Biotin synthase from Desulfobulbaceae offers a binder a site of mixed chemistry. Arginine and lysine side chains lie beside a methionine, a valine and stretches of polar backbone, so a partner has to accommodate positive charge, nonpolar surface and hydrogen-bonding groups together. The starting design is an acidic, two-helix minibinder of 65 residues.

Target sequence: MRSDWLKRGPHRECILFFSGWGMDPTPFDGLEAAAHDVCLFHDYRQLAPIDLAPFAGYQRLHLIGWSMGVWVAAHLLADRPTAFASRTALGGTLTPIDQQRGIPSDNYAEMLDHFSQEVLDSFYRNMFDDDHQLARFLATRPQRDLPALREEMAAFRDAFTQAGPAADLYDHKIITSRDRIFSGRNQMRAWGKGCGTVHTWPHFPFYLLADWRELLPA

Starting binder: SEKEEIIRIVKKLMDAMMREHLEEIVDDDDDDDDEEEVEEEKKEFYDFLDDLREDFEEELEEEEE

Predicted structure:
């Protein structure tokens, strides 16, 4: 697992952002952070305990899990919920590979068993509901190779299979209702009716935001 | 501005429609292909709101030029 700074200035607050599968810093360069430093956690081929000591100087820490990062962040940090002033789940669940509450198990297995450039291109297309946003993403696509991407997908399934569903540390849940990876229905099944906020967003909603703080609770 | 406020209101209406739809379909034990499909009437109204939002955003961009 890797961490990289997306935004670093002299801010007093920091967002720890746990990304989805297959990402690096590149697709996120354009999203503003006027009031926060932003640290990206990604590449889930080998999960490791999170050391919070580097973040001890911030006045407030905020947690955002996106996609598979919802489970990863909860799995690694559920014993330390009070370290964070807010904890947001976005476009993912605590049962990330599950027919009714996550990415359908058949879909995950199909992607992994037949993984190729064509499967990756289809995955990227399914993250968006707008061709202009897809084109923007492809212009800033992650700099990841196919073997590493397949390894990450396989390693994540193994980690989830071994550990099981994660404990719920999230105080803010955002359901991406146009999501073709974690369907809006599966997200609502996982979090429950009346839980969270529903937005008409695709799986990758970051181009619809002006600033990272829009993902934090008011 | 008034146009920015209208866009915000339209986006909130679109979100509320999607919440209502999801809450209607989440209790079904049906795993068929339609689980995320919005009813045709609701989809038409959603598309109308989305077109309206887009029209106002284009007008704001033209005014800023």

Every structure and outcome here reflects a computed picture of the interface, and none comes from an experiment. Replacements are always in the binder, while residues numbered 100 or higher belong to the target.

## Mutant 1

With R19Q, Y46N and E63L, predicted affinity falls. Gln19 preserves the arginine's hydrogen bond to the backbone of target Gly196 and its contact with Val198. Position 46 moves from Thr200 to Arg178, and position 63 stays out of the interface. Elsewhere, backbone hydrogen bonds from Glu23 and Ile25 disappear while Asp29 gains a salt bridge, leaving no clear cause. The starting design remains the current lead.

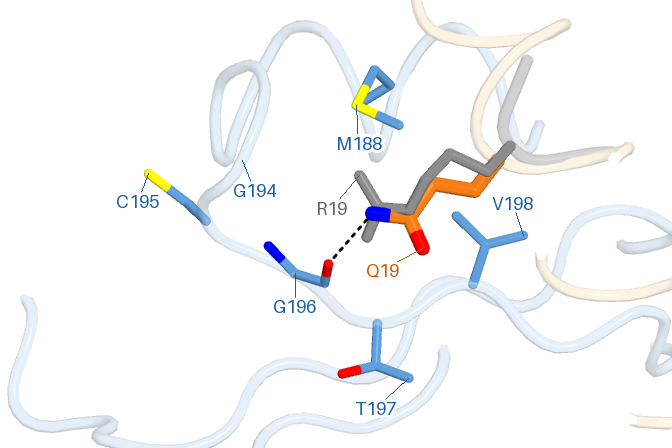
R19Q near Gly196 and Val198, with the old side chain gray, the new one orange and target residues blue. In every panel, a dashed line is a polar contact in that particular model; the text counts only contacts that most of the models share.

## Mutant 2

The predicted effect of E23L, I25L and E36R is negative. Leu23 still lies against Met188 and Lys193 but cannot make the glutamate's hydrogen bond to the Gly194 backbone, and Arg19 loses its bond to Gly196. Leu25 keeps the isoleucine's contacts, and position 36 has none that persist. The lost hydrogen bonds may account for the decline.

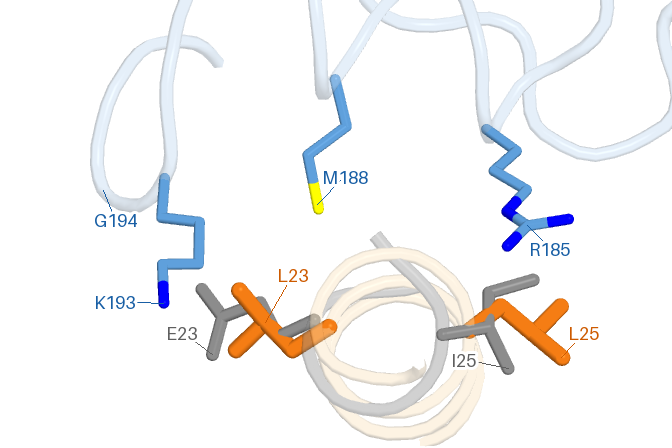
E23L and I25L beside target Arg185, Met188, Lys193 and Gly194.

## Mutant 3

The mutant carrying D15Y, E36S and Y46I is predicted to bind far worse, and it cannot be placed reliably on the target. In the current lead, Asp15 touches Val198 and hydrogen bonds to His199 and Thr200. A bulky tyrosine probably cannot reproduce that compact arrangement, although replacing Tyr46, another partner of Thr200, may contribute.

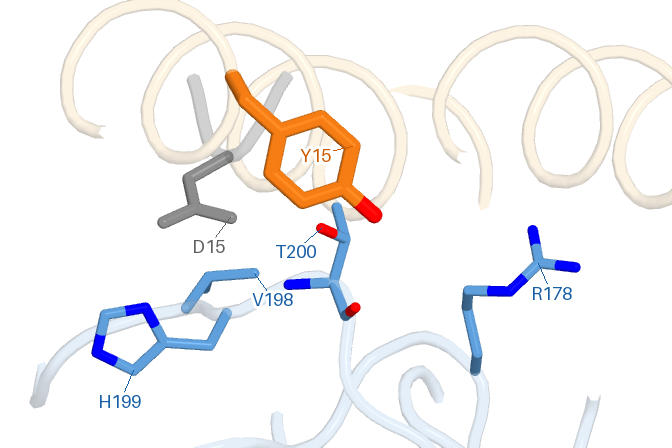
D15Y laid onto the earlier design's pose, near target Val198, His199 and Thr200.

## Mutant 4

M14Q, R19Q and D32G together lower predicted affinity. No dependable binding mode emerges, and the old contacts say little about why. Met14 only grazes Thr200, Asp32 sits in a loop without a lasting target partner, and glutamine has already preserved the contacts at position 19.

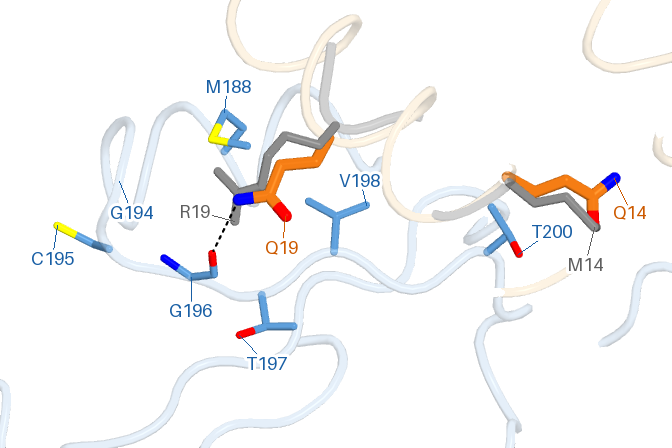
R19Q and M14Q with target Gly196, Val198 and Thr200.

## Mutant 5

Predicted affinity rises sharply with M18A, K42I and L49Q. Where Met18 presses against Ser177 and Thr200 from the first helix, alanine only brushes the surface. On the second helix, Gln49 lightly touches Arg178 and Thr200, and Ile42 has no steady partner. Target Arg185 gains a salt bridge from Asp29 and packing from Val38, although Glu23 and Ile25 lose backbone hydrogen bonds.

A smaller residue at 18 may let the helices settle better, but no replacement is tested alone, and several of these shifts also occur in mutant 1. This becomes the current lead, and all three replacements carry forward.

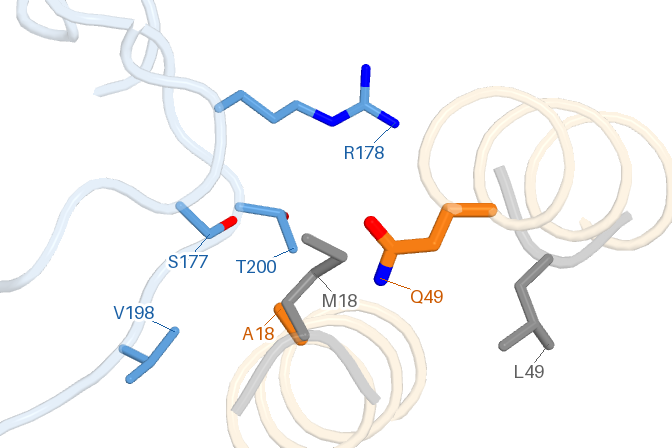
M18A and L49Q near target Ser177, Arg178, Val198 and Thr200.

## Mutant 6

Combining M14I, D15Q and Y46F has a strongly negative predicted effect, leaving the binder's placement uncertain. Glutamine is longer than Asp15 and lacks its charge. Phenylalanine removes the hydroxyl of Tyr46, which in the current lead hydrogen bonds to the Ser177 backbone. Either polar loss could matter.

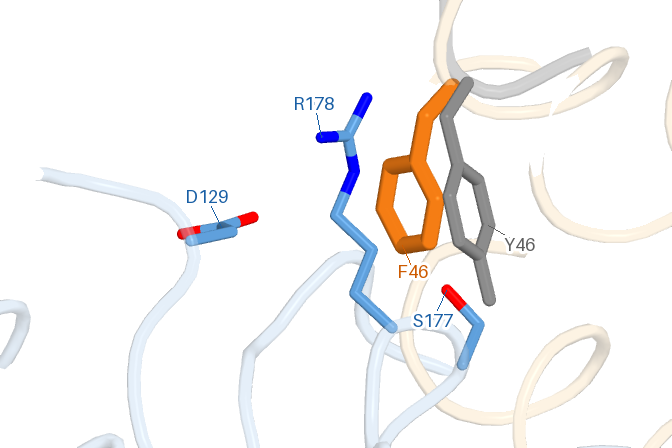
Y46F laid onto the earlier design's pose, with target Asp129, Ser177 and Arg178.

## Mutant 7

After A18L, E23Y and Q49E, predicted affinity falls steeply. There is no trustworthy complex to inspect. Leucine may crowd the space beside Ser177 and Thr200, while tyrosine removes the carboxylate through which Glu23 engages the Gly194 backbone.

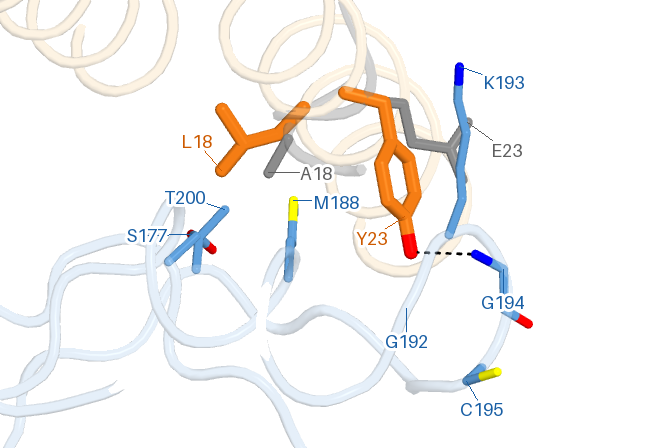
E23Y and A18L among target Ser177, Met188, Lys193, Gly194 and Thr200.

## Mutant 8

D15E, E23R and V26A give a design predicted to bind much worse, with no settled position on the target. Glutamate keeps the charge at 15 but may overreach His199 and Thr200. Arg23 would bring positive charge near Lys193, and Ala26 offers less surface to Met188 and Arg189. These possible costs cannot be separated.

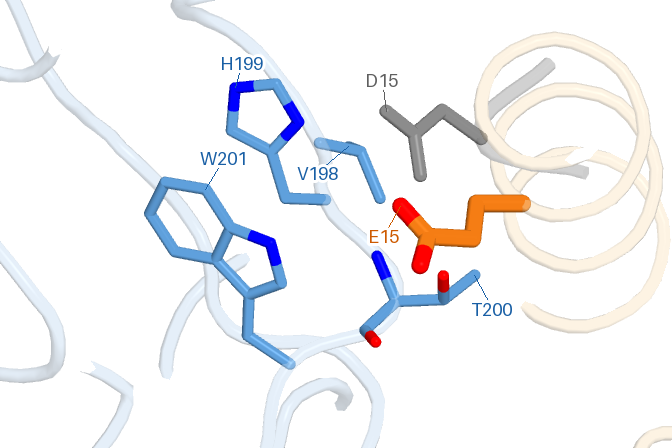
D15E laid onto the earlier design's pose, beside target Val198, His199, Thr200 and Trp201.

## Mutant 9

For A18M, I25L and V26F, the predicted effect is large and negative, and the bound arrangement is unresolved. Met18 and Leu25 have each appeared in designs with a defined interface, so suspicion falls on Phe26, whose ring may not fit against Met188 and Arg189. Giving up Ala18 could add to the loss.

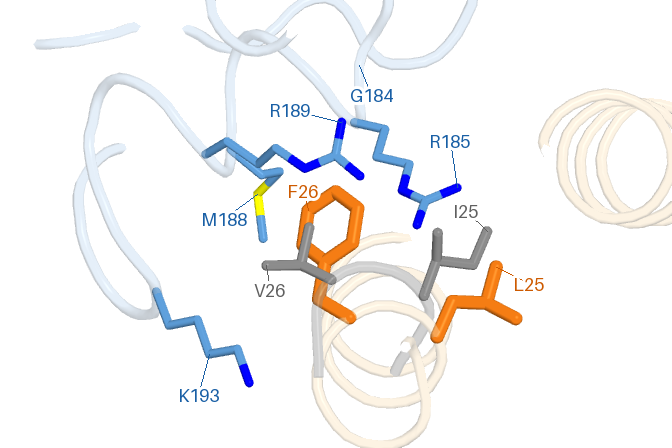
V26F and I25L near target Arg185, Met188 and Arg189.

## Mutant 10

With Y46L, E59M and E63M, the design is predicted to bind better. Leu46 gives up the tyrosine's hydrogen bonds but still rests against Arg178, and Glu39 gains a salt bridge to Arg185. Those hydrogen bonds therefore appear dispensable. Neither methionine contacts the target steadily, which makes position 46 a plausible but unproven source of the gain. All three replacements pass into the current lead.

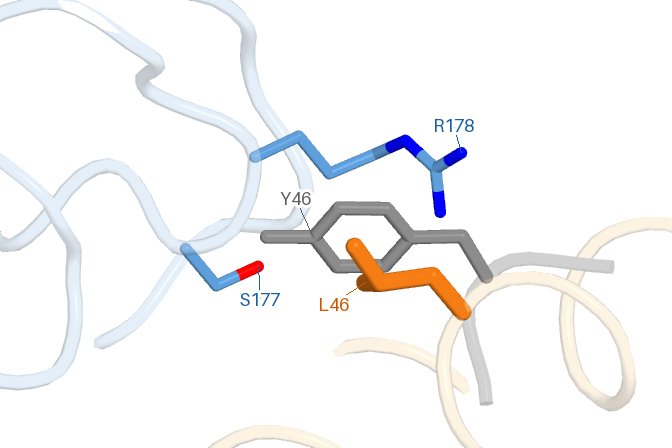
Y46L beside target Ser177 and Arg178.

## Mutant 11

L22V, D29E and I42Y bring a large fall in predicted affinity. Leu22 spans Ser177, Gly184 and Met188, whereas the shorter valine reaches only Met188. Glu29 loses the aspartate's salt bridges to Arg185 and Arg189. Tyr42 adds hydrogen bonds to the Ser177 and Gly184 backbones, and Gln49 and Arg53 find polar partners, but these apparently do not compensate.

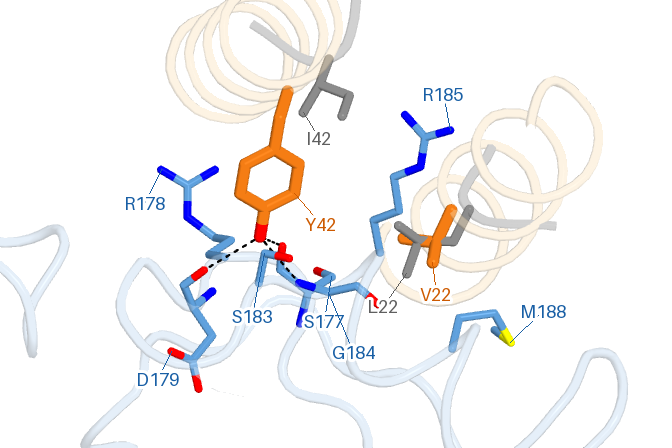
L22V and I42Y with target Ser177, Gly184 and Met188.

## Mutant 12

Predicted affinity is essentially unchanged by R19Q, E39Q and E40Q. Gln19 stays against Val198, and Leu22 now reaches it too. The hydrogen bonds to Gly196 and Gly194 disappear, as does the salt bridge from Glu39 to Arg185, suggesting that none is essential in this setting. The current lead is kept.

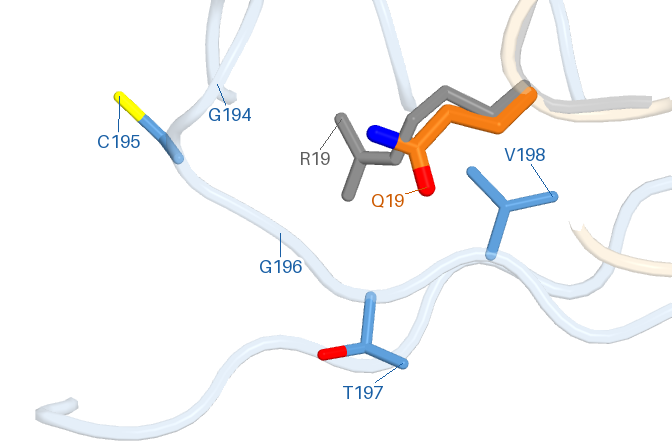
R19Q beside the target segment from Gly194 to Val198.

## Mutant 13

A design with D15K, E35L and L46Y is predicted to bind far worse, and it finds no reliable orientation. Lysine reverses the charge facing His199 and Thr200, and Leu35 cannot form the glutamate's salt bridge to Arg185. Tyr46 is compatible with earlier interfaces, so the other two replacements are likelier causes.

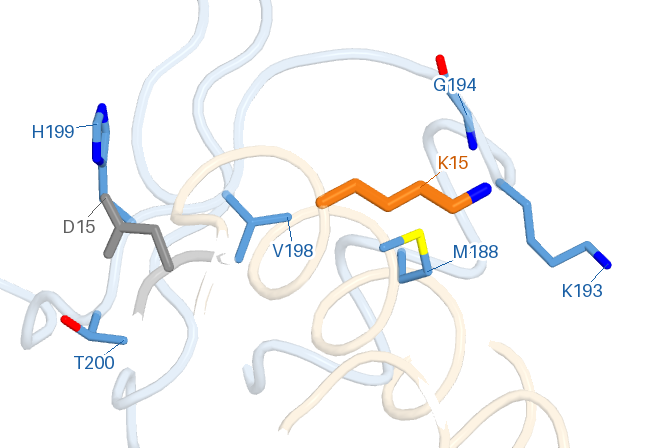
D15K laid onto the earlier design's pose, near target Val198, His199 and Thr200.

## Mutant 14

The predicted effect of M17Q, H21F and D29E is roughly neutral, and the current lead stands. Positions 17 and 21 have no lasting target contact before or after. Salt bridges from positions 29 and 39 are lost, while Arg19 gains a hydrogen bond to the Cys195 backbone. Tolerance of D29E here points toward L22V or I42Y as the trouble in mutant 11.

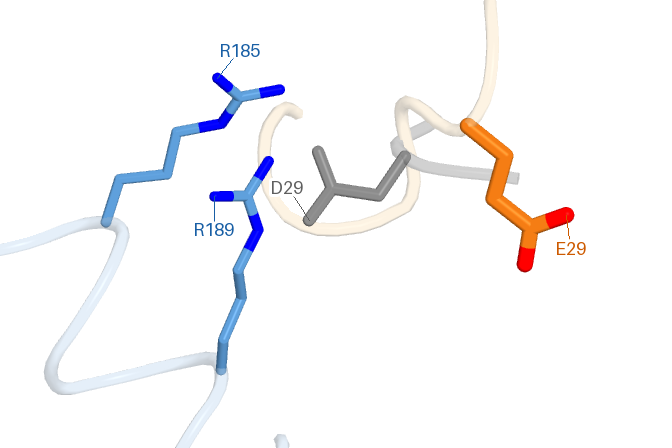
D29E with target Arg185 and Arg189.

## Mutant 15

Predicted affinity drops greatly with A18D, E35D and L46I, and no credible complex results. Aspartate at 18 may force a charge into the small space beside Ser177, Val198 and Thr200. The shorter Asp35 might also fall short of Arg185, and isoleucine changes the shape presented to Arg178.

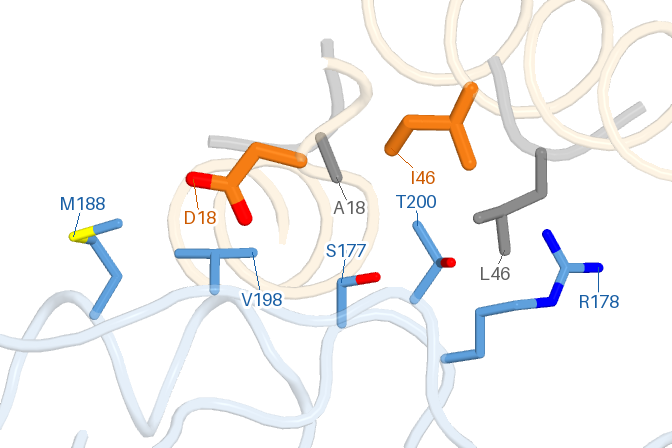
A18D and L46I laid onto the earlier design's pose, near target Ser177, Arg178, Val198 and Thr200.

## Mutant 16

A18I, R19F and L22M are together predicted to make binding much worse. The binder's position is again uncertain. All three lie on the contacting face of the first helix, where a branched residue at 18, a ring at 19 and a longer chain at 22 could spoil the fit against Ser177, Met188 and Val198.

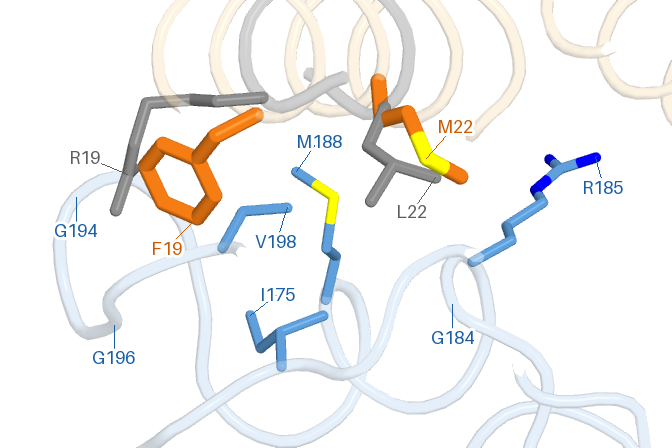
R19F and L22M among target Gly184, Met188, Gly196 and Val198.

## The resulting design

The best design is mutant 10, predicted to bind far better than the start and modelled with a confident interface. It carries M18A, K42I, Y46L, L49Q, E59M and E63M.

Final binder: SEKEEIIRIVKKLMDAMAREHLEEIVDDDDDDDDEEEVEEEIKEFLDFQDDLREDFEEMLEEMEE

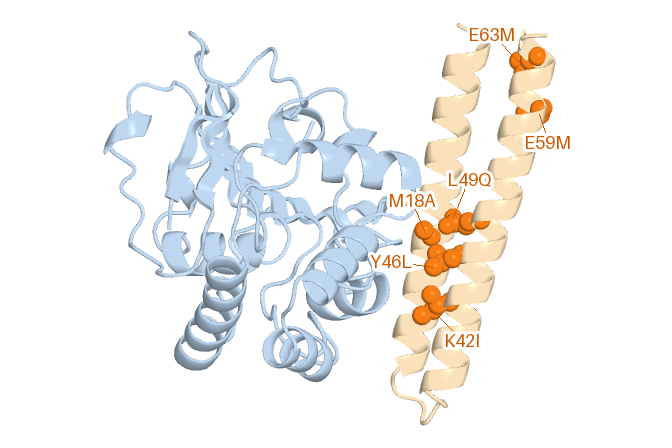
The final complex, with the target pale blue, the binder pale orange and side chains that differ from the start as orange spheres.

## What the target favors

The predictions favor a first helix with aspartate at 15 to hydrogen bond with His199 and Thr200, a small alanine at 18, and leucine at 22 and valine at 26 against Met188. Arg19 and Glu23 add packing and bonds to the target backbone. Acidic residues meet the surrounding positive charges: Asp27 pairs with Lys193, Asp50 with Arg178, and Asp29, Glu35 and Glu39 with Arg185, although the bridges from 29 and 39 appear expendable. Aliphatic side chains suit the arginines too, with Ile25 and Val38 against Arg185 and Leu46 against Arg178.

The predictions argue against replacing Asp15, putting bulk or charge at 18, reshaping Leu22 or Val26, and removing the acid at 23. Every mutant that makes one of these changes fares worse, but each also carries other replacements, so these preferences remain inferences.